Substitutions in a nanobody against a phage-related protein

The target is a phage-related protein from Desulfotalea psychrophila, possibly a single domain of it.

Target sequence: MMGMKWKISFYSEKVEKRTLAFSAGILANFIHIVDMMEDLGPSLGEPYTKAFGNGLFEIRARGKEGIGRSFFGTLKGREIIILHSFVKKSQKTPQKEIKVATKRLKKVK

Starting nanobody, numbered sequentially along the chain rather than by an antibody scheme: EVQLQASGGGFVQPGGSLRLSCAASGYSSSRKAIGWFRQAPGKEREFVSAISTGSDITTYYADSVKGRFTISRDNSKNTVYLQMNSLRAEDTATYYCAPALSYLAADREEVYRYWGQGTQVTVSS

The predicted pose of the binder on its target:
Amino acid sequence: MMGMKWKISFYSEKVEKRTLAFSAGILANFIHIVDMMEDLGPSLGEPYTKAFGNGLFEIRARGKEGIGRSFFGTLKGREIIILHSFVKKSQKTPQKEIKVATKRLKKVK
Amino acid sequence: EVQLQASGGGFVQPGGSLRLSCAASGYSSSRKAIGWFRQAPGKEREFVSAISTGSDITTYYADSVKGRFTISRDNSKNTVYLQMNSLRAEDTATYYCAPALSYLAADREEVYRYWGQGTQVTVSS
Repeated sequence: MMGMKWKISFYSEKVEKRTLAFSAGILANFIHIVDMMEDLGPSLGEPYTKAFGNGLFEIRARGKEGIGRSFFGTLKGREIIILHSFVKKSQKTPQKEIKVATKRLKKVK
Repeated sequence: EVQLQASGGGFVQPGGSLRLSCAASGYSSSRKAIGWFRQAPGKEREFVSAISTGSDITTYYADSVKGRFTISRDNSKNTVYLQMNSLRAEDTATYYCAPALSYLAADREEVYRYWGQGTQVTVSS
């Protein structure tokens, strides 16, 4: 019997598929971080997570291939919801990705 | 500590059958599938089969076992079964079960946690 654990969910099947498309090293680290969050909650802190304000947070999944980033929020009932996942490939502005995650967070609150 | 226990292995002749069991309780409701992997000595662990944990049953099979193996579950017993028919020497391995975060990538080892002890299956004449 497990104690009270945090529930991990994805905003949509599309978000889930995008997250699972991380390279093997990044995906393994993402799963490790999520496993810790299930037991310890969403507030792991750096180097694992970063707060962006207004209820938005980011998982930083590090692998030899780069860093996968997954924005998440929290919902009532000990639920962590993954809102948006991406890998930084260029100097593209992070604001586009923050806007996507922020819009989705508003929809689920 | 959460740990899925696999059982039901043994010795069997080629062409024979075995049914493996996986006691699949104590894991988080976030886990959407239970999967079987196997590992022969000197080889990497490989995907065998997986089944979804929700009310809708979805099953997955590696190409090498399709038509010979059948995965099922009994929710009243919190148990997942792997019925292995038409066994071949190349099926010899230690078989493991574990829960996965997602059924969408059920063949990717990285989405599985809480690996328990495996059960040995030996197919030999």

All structures and binding outcomes here are predictions drawn from modelled complexes of target and binder, and none is measured.

Step 1 is R108->M in the binder's CDR3, and predicted affinity falls. R108 hydrogen bonds to the target backbone at L20 and F22 and lies against target L27. Methionine keeps a long, greasy chain but cannot donate those bonds, which probably explains why the variant has no reliable pose. The starting design remains the template, the best design so far and the base for the next substitution.

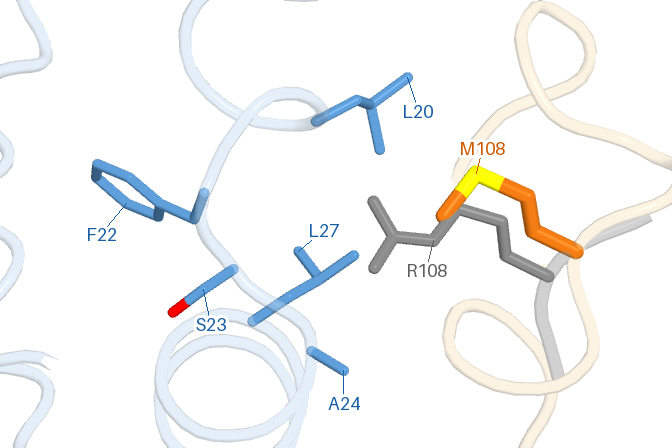
R108->M near target L20, F22 and L27, with the old side chain gray, the new one orange and target residues blue. In every panel, a dashed line is a polar contact in that particular model; the discussion ignores those that don't recur across predictions.

Step 2, A105->I in CDR3, underperforms the template in silico. The alanine methyl touches target L20, and with isoleucine the complex becomes uncertain. A larger hydrophobe might seem a good partner for leucine, but there may be no room for a branched chain here. A105 stays.

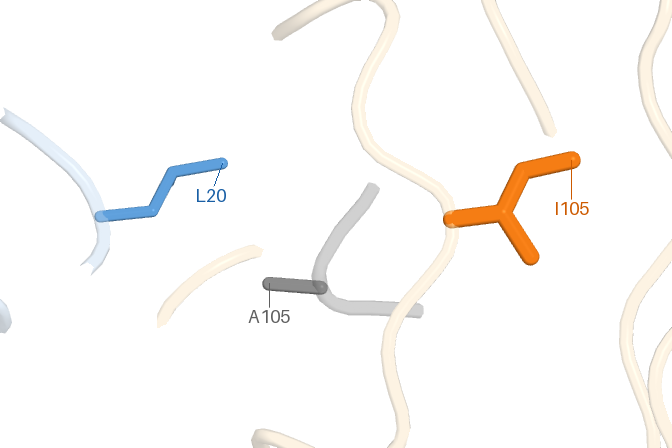
A105->I beside target L20, with the variant laid onto the earlier design's pose.

Step 3 makes R31->H in CDR1, and predicted affinity is lower. R31 forms salt bridges with D35 and E38, an acidic patch on a target helix. Histidine is shorter and mostly uncharged at neutral pH, so it likely cannot replace that pairing. No dependable binding mode emerges, and the template is unchanged.

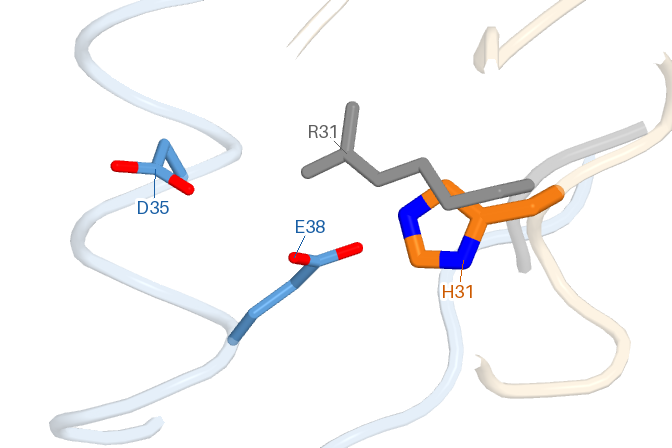
R31->H facing target D35 and E38.

Step 4, S30->T + R113->Y, is expected to reduce affinity. In CDR1, S30 rests against target I8 and hydrogen bonds to its backbone in a strand. In CDR3, R113 lies along target I31 and D35. The double variant cannot be placed with confidence. The extra methyl or the rigid ring could crowd its site, but their effects cannot be separated. Neither is kept.

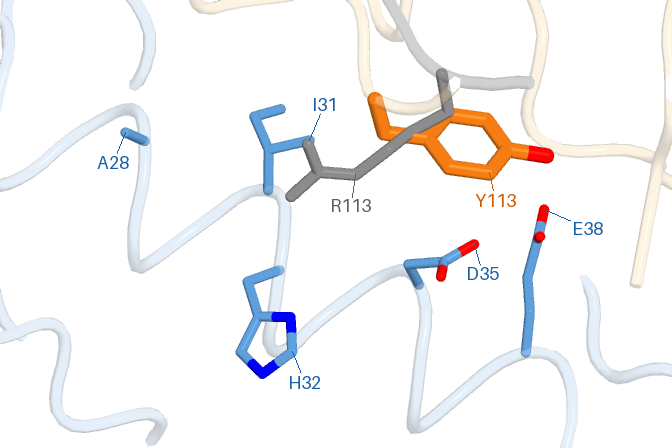
R113->Y near target I31, H32 and D35.

In step 5, Y103->F in CDR3, predicted affinity rises. Neither ring makes a lasting contact with the target, so the contacts do not explain the gain. Removing the hydroxyl may help the ring settle within the binder and support the loop, whose neighboring residues do meet the target. F103 enters the template.

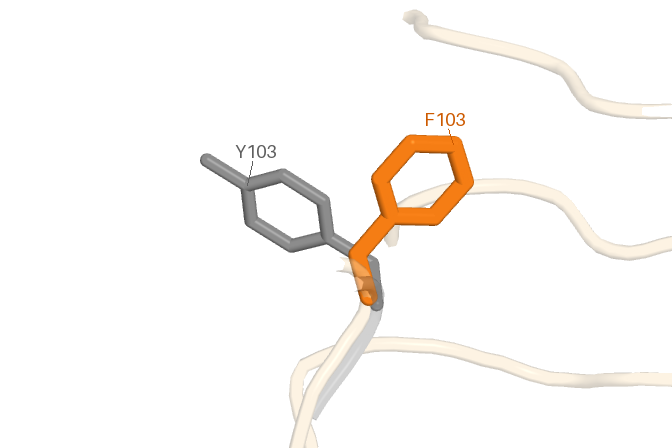
Y103->F, with no target residue close enough to be drawn.

Step 6 tries Y114->M in CDR3, and predicted affinity is about the same. Y114 hydrogen bonds to target D35 in the starting design, but in the current template it only grazes E38. Methionine has no consistent target contact, so little appears to be lost or gained. The template keeps Y114.

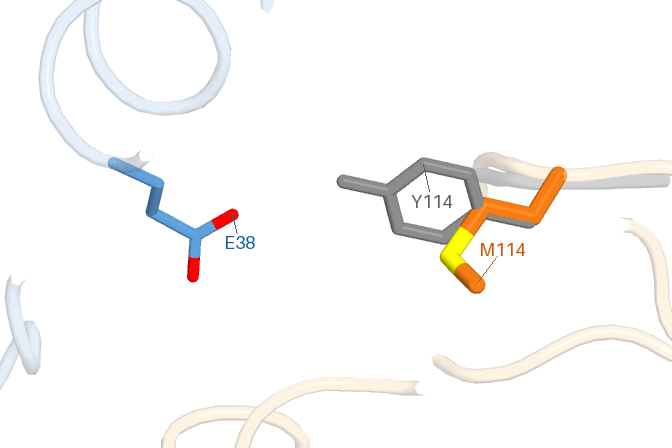
Y114->M near target E38.

With step 7, F103->D, predicted affinity falls sharply. F103 has no steady target contact to lose, yet the aspartate variant lacks a credible pose. Together with step 5, this suggests that the position shapes CDR3 and prefers a nonpolar ring to a small charged group. F103 is retained.

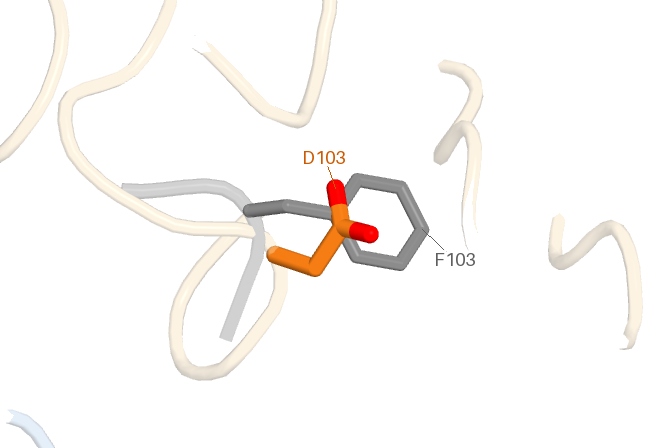
F103->D, with no target residue near enough to appear.

Step 8, L101->Y in CDR3, leaves predicted affinity essentially unchanged. Leucine nestles against F10 on the target's strand and I31 on its helix. Tyrosine keeps I31, extends to V34, D35 and E38, and hydrogen bonds to both acids, but gives up F10. The new polar contacts may merely offset the lost hydrophobic one and the cost of stripping water from the acids. L101 stays.

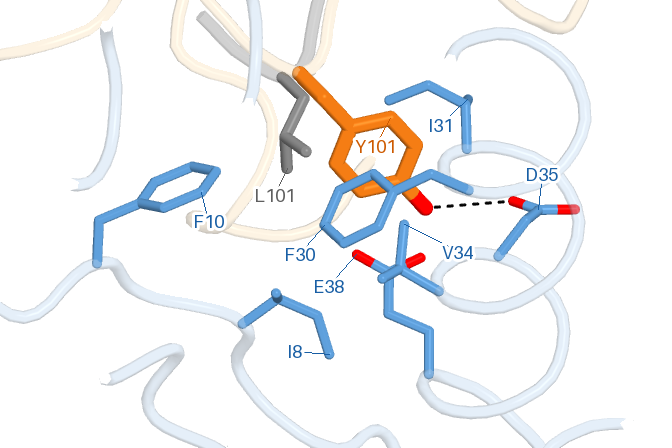
L101->Y among target F10, I31, V34, D35 and E38.

Step 9 is S102->P in CDR3, which is expected to reduce affinity greatly. S102 hydrogen bonds to target E16 and sits against L20. Proline has neither a hydroxyl nor a backbone NH to donate, and it restricts the loop's shape. Either effect could account for the unresolved pose. The substitution is dropped.

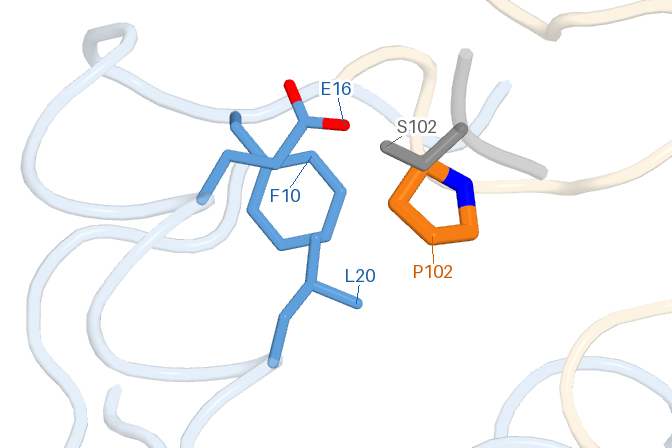
S102->P near target F10, E16 and L20.

Step 10, E110->F in CDR3, underperforms in silico by a wide margin. Despite its charge, E110 meets a nonpolar stretch of target helix, A24, L27 and A28, presumably through its methylenes. Phenylalanine looks chemically suited to that surface, but the model finds no convincing placement for the variant. The ring may be too bulky for the gap. E110 remains.

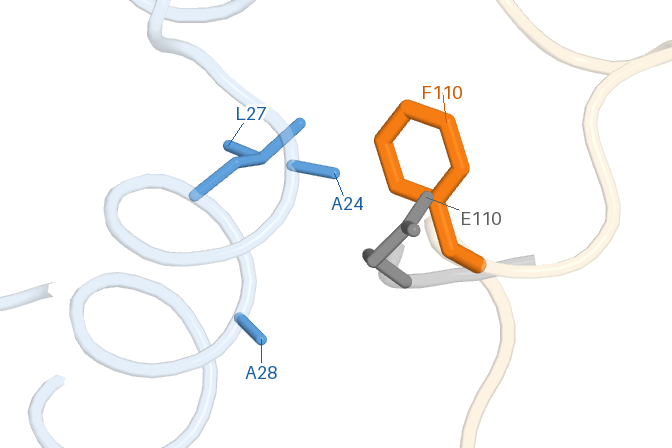
E110->F against target A24, L27 and A28.

Step 11 makes E110->S, and predicted affinity is lower. Serine is probably too short to cover A24, L27 and A28, and the pose is again uncertain. Since both a larger and a smaller residue lose ground, glutamate may offer the appropriate length and flexibility, or its charge may matter in a way the contacts do not show. The template is unchanged.

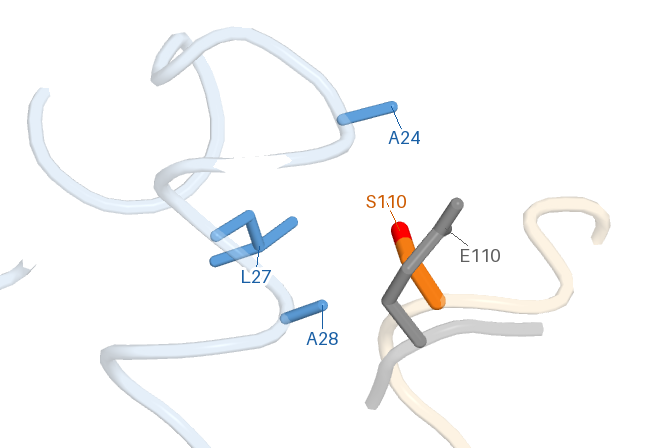
E110->S beside target A24, L27 and A28.

For step 12, R31->Y, predicted affinity falls. Tyrosine can donate a hydrogen bond but cannot reproduce the salt bridges to target D35 and E38, and the variant does not settle into a trustworthy complex. As with histidine, the missing positive charge is the likely cause. R31 stays.

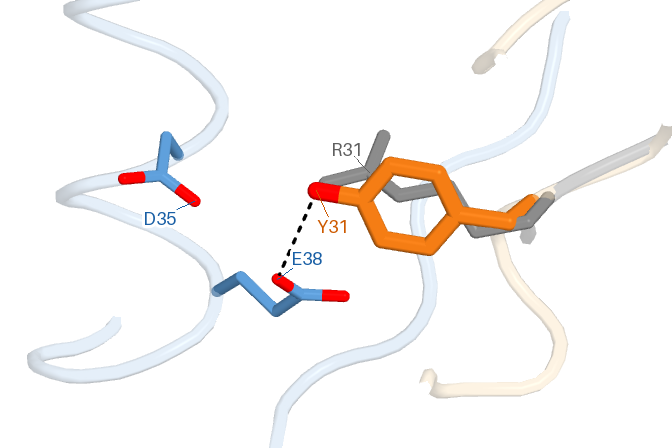
R31->Y opposite target D35 and E38.

Step 13, S102->D, is expected to reduce affinity. It replaces the hydrogen bond partner of target E16 with a carboxylate that would tend to repel it, and the binding geometry becomes doubtful. The proline and aspartate results both fit a need for a small donor here. S102 is kept.

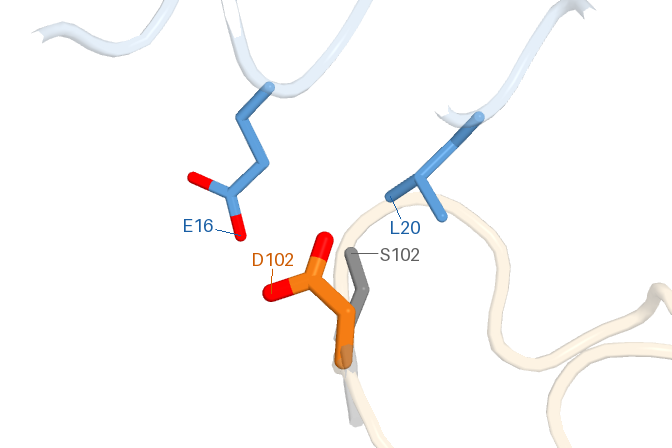
S102->D next to target E16 and L20.

Step 14 introduces L104->K in CDR3, and the variant underperforms in silico. Leucine lies across E13, E16 and K17 on a target helix. Lysine forms a salt bridge with E13 but loses that broader contact. An exposed ion pair is probably a poor trade for covering the nonpolar stems of these side chains, and target K17 may also repel the new charge. L104 stays.

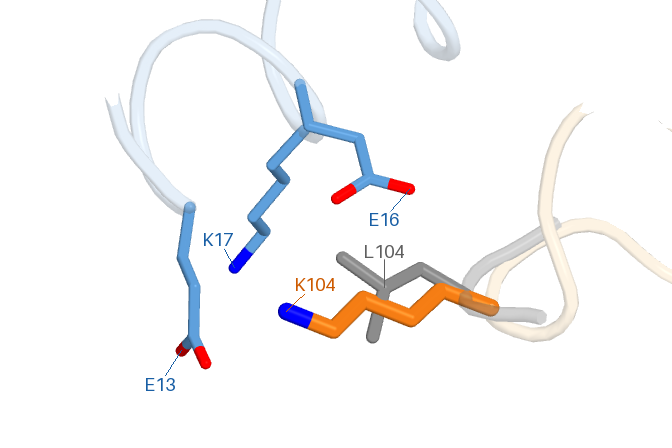
L104->K over target E13, E16 and K17.

Step 15 combines R31->K + V111->L, and predicted affinity is higher. K31 preserves the salt bridge with target D35 but not the one with E38. In CDR3, V111 touches target L27 and I31, whereas L111 touches L20 and L27. Elsewhere, binder R113 gains a hydrogen bond to target H32, and binder L104 loses contact with E13. Leucine may fill the hydrophobic surface better while lysine supplies enough charge, but neither substitution can be credited alone. Both enter the template.

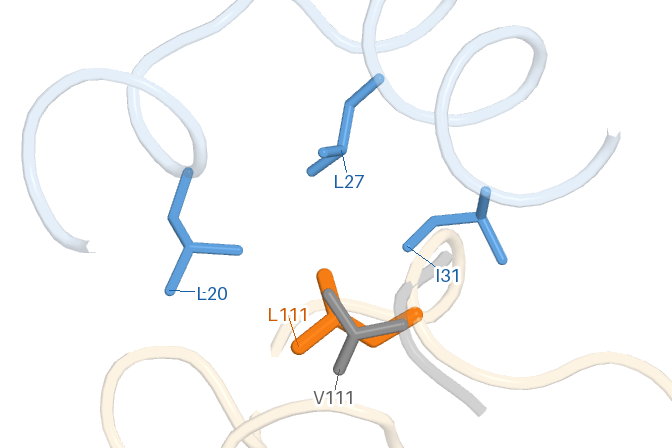
V111->L among target L20, L27 and I31.

In step 16, L111->P, predicted affinity drops steeply. Leucine bridges target L20 and L27, while the proline variant has no well-defined pose. Proline likely falls short of this hydrophobic patch and may distort the backbone beside binder E110. L111 is retained.

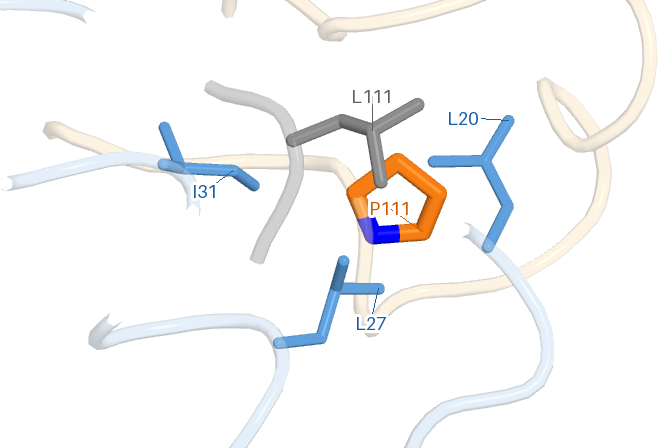
L111->P near target L20, L27 and I31.

Step 17, R113->S, outperforms the template in silico. By this point R113 lies against target I31 and H32, hydrogen bonds to H32 and forms a salt bridge with D35. Serine replaces all of this with a hydrogen bond to D35, and binder L104 gains contact with target L20. Losing contacts can therefore accompany a predicted gain. The small side chain may let CDR3 seat more comfortably, without the cost of immobilizing a long arginine. S113 is carried forward.

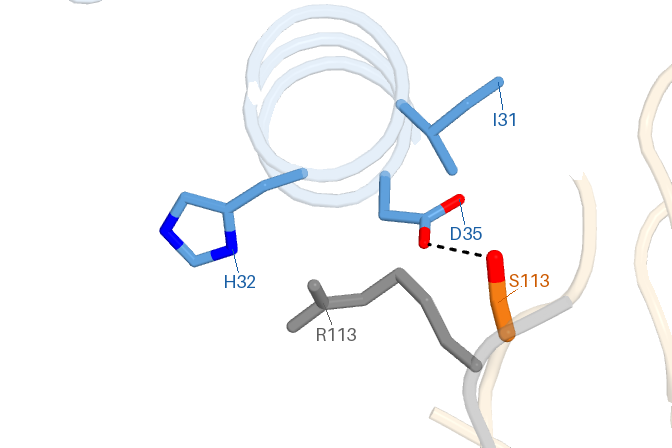
R113->S near target I31, H32 and D35.

Step 18 pairs K31->Q + L104->V, and predicted affinity is much lower. Q31 loses the salt bridge to target D35 and only brushes E38. V104 still meets target E16, K17 and L20, as leucine does. Elsewhere, binder S102 loses contact with L20, binder L111 loses L27, and binder E1 is no longer near the like charge of target D39. The lost charge at position 31 fits the histidine and tyrosine results, though the shorter valine could contribute too. Neither substitution is adopted.

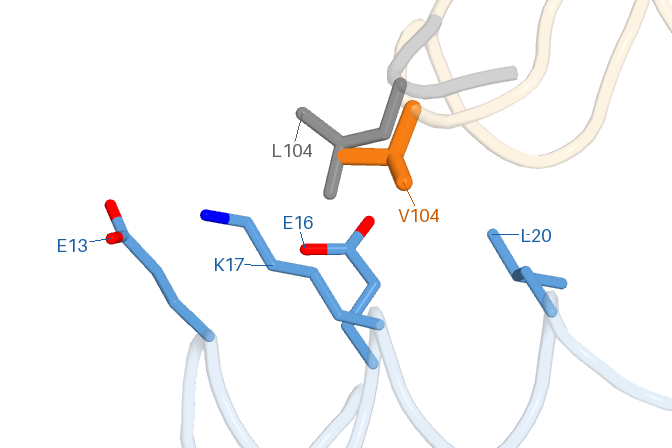
L104->V beside target E16, K17 and L20.

Step 19, L104->W + Y114->K, is expected to reduce affinity. W104 keeps target K17 and L20 but loses E16. Y114 now rests against target D35, and lysine makes no stable contact despite the nearby acids. Binder L101 also loses I8, binder S102 loses L20, and binder E1 trades an unfavorable approach to D39 for one to E38. The bulky indole may displace the loop, although the two substitutions are not tested separately. The template stands.

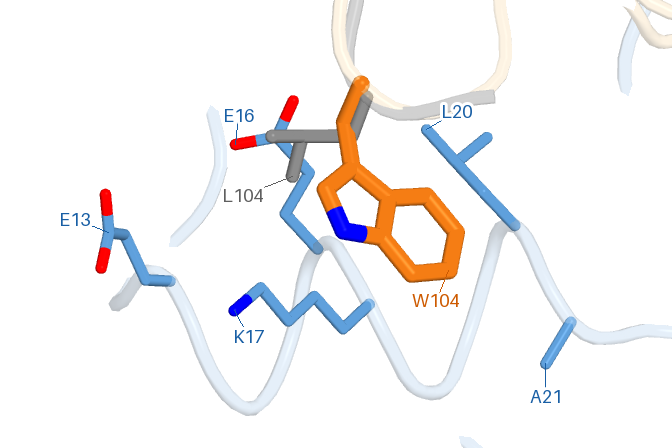
L104->W near target E16, K17 and L20.

The best design overall comes from step 17 and carries R31->K + Y103->F + V111->L + R113->S. Its predicted affinity is far higher than that of the starting nanobody, and its interface is modelled with confidence. In this model, binder S28 also hydrogen bonds to target E38, and framework residue E1 remains close to the like-charged D39.

Final sequence: EVQLQASGGGFVQPGGSLRLSCAASGYSSSKKAIGWFRQAPGKEREFVSAISTGSDITTYYADSVKGRFTISRDNSKNTVYLQMNSLRAEDTATYYCAPALSFLAADREELYSYWGQGTQVTVSS

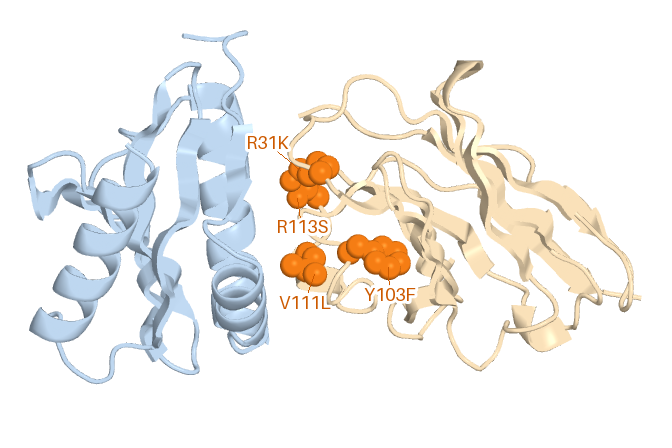
The whole final complex, with the target pale blue, the binder pale orange and side chains that differ from the start as orange spheres.

The predictions favor a binder that covers this target's hydrophobic surface with medium-sized aliphatic side chains from CDR3. Binder L101 meets target I8, F10, I31 and V34, L111 meets L20, L27 and I31, and L104 lies across E16, K17 and L20. Tyrosine is tolerated at 101 without benefit. Alanine is preferred to isoleucine at 105, and glutamate to phenylalanine or serine at 110, opposite target A24, L27 and A28. Phenylalanine is favored at 103, probably for its role within the loop.

Around that surface, the models favor a positive charge at binder position 31 for target D35, a serine at 102 for E16, and an arginine at 108 for the backbone of L20 and F22. Serine at 113 serves better than arginine, S30 bonds to the backbone of I8, and position 114 appears less demanding. The predictions argue against proline at 102 or 111, aspartate at 102 or 103, lysine at 104, a neutral residue at 31, and adding bulk simply because the facing surface is hydrophobic.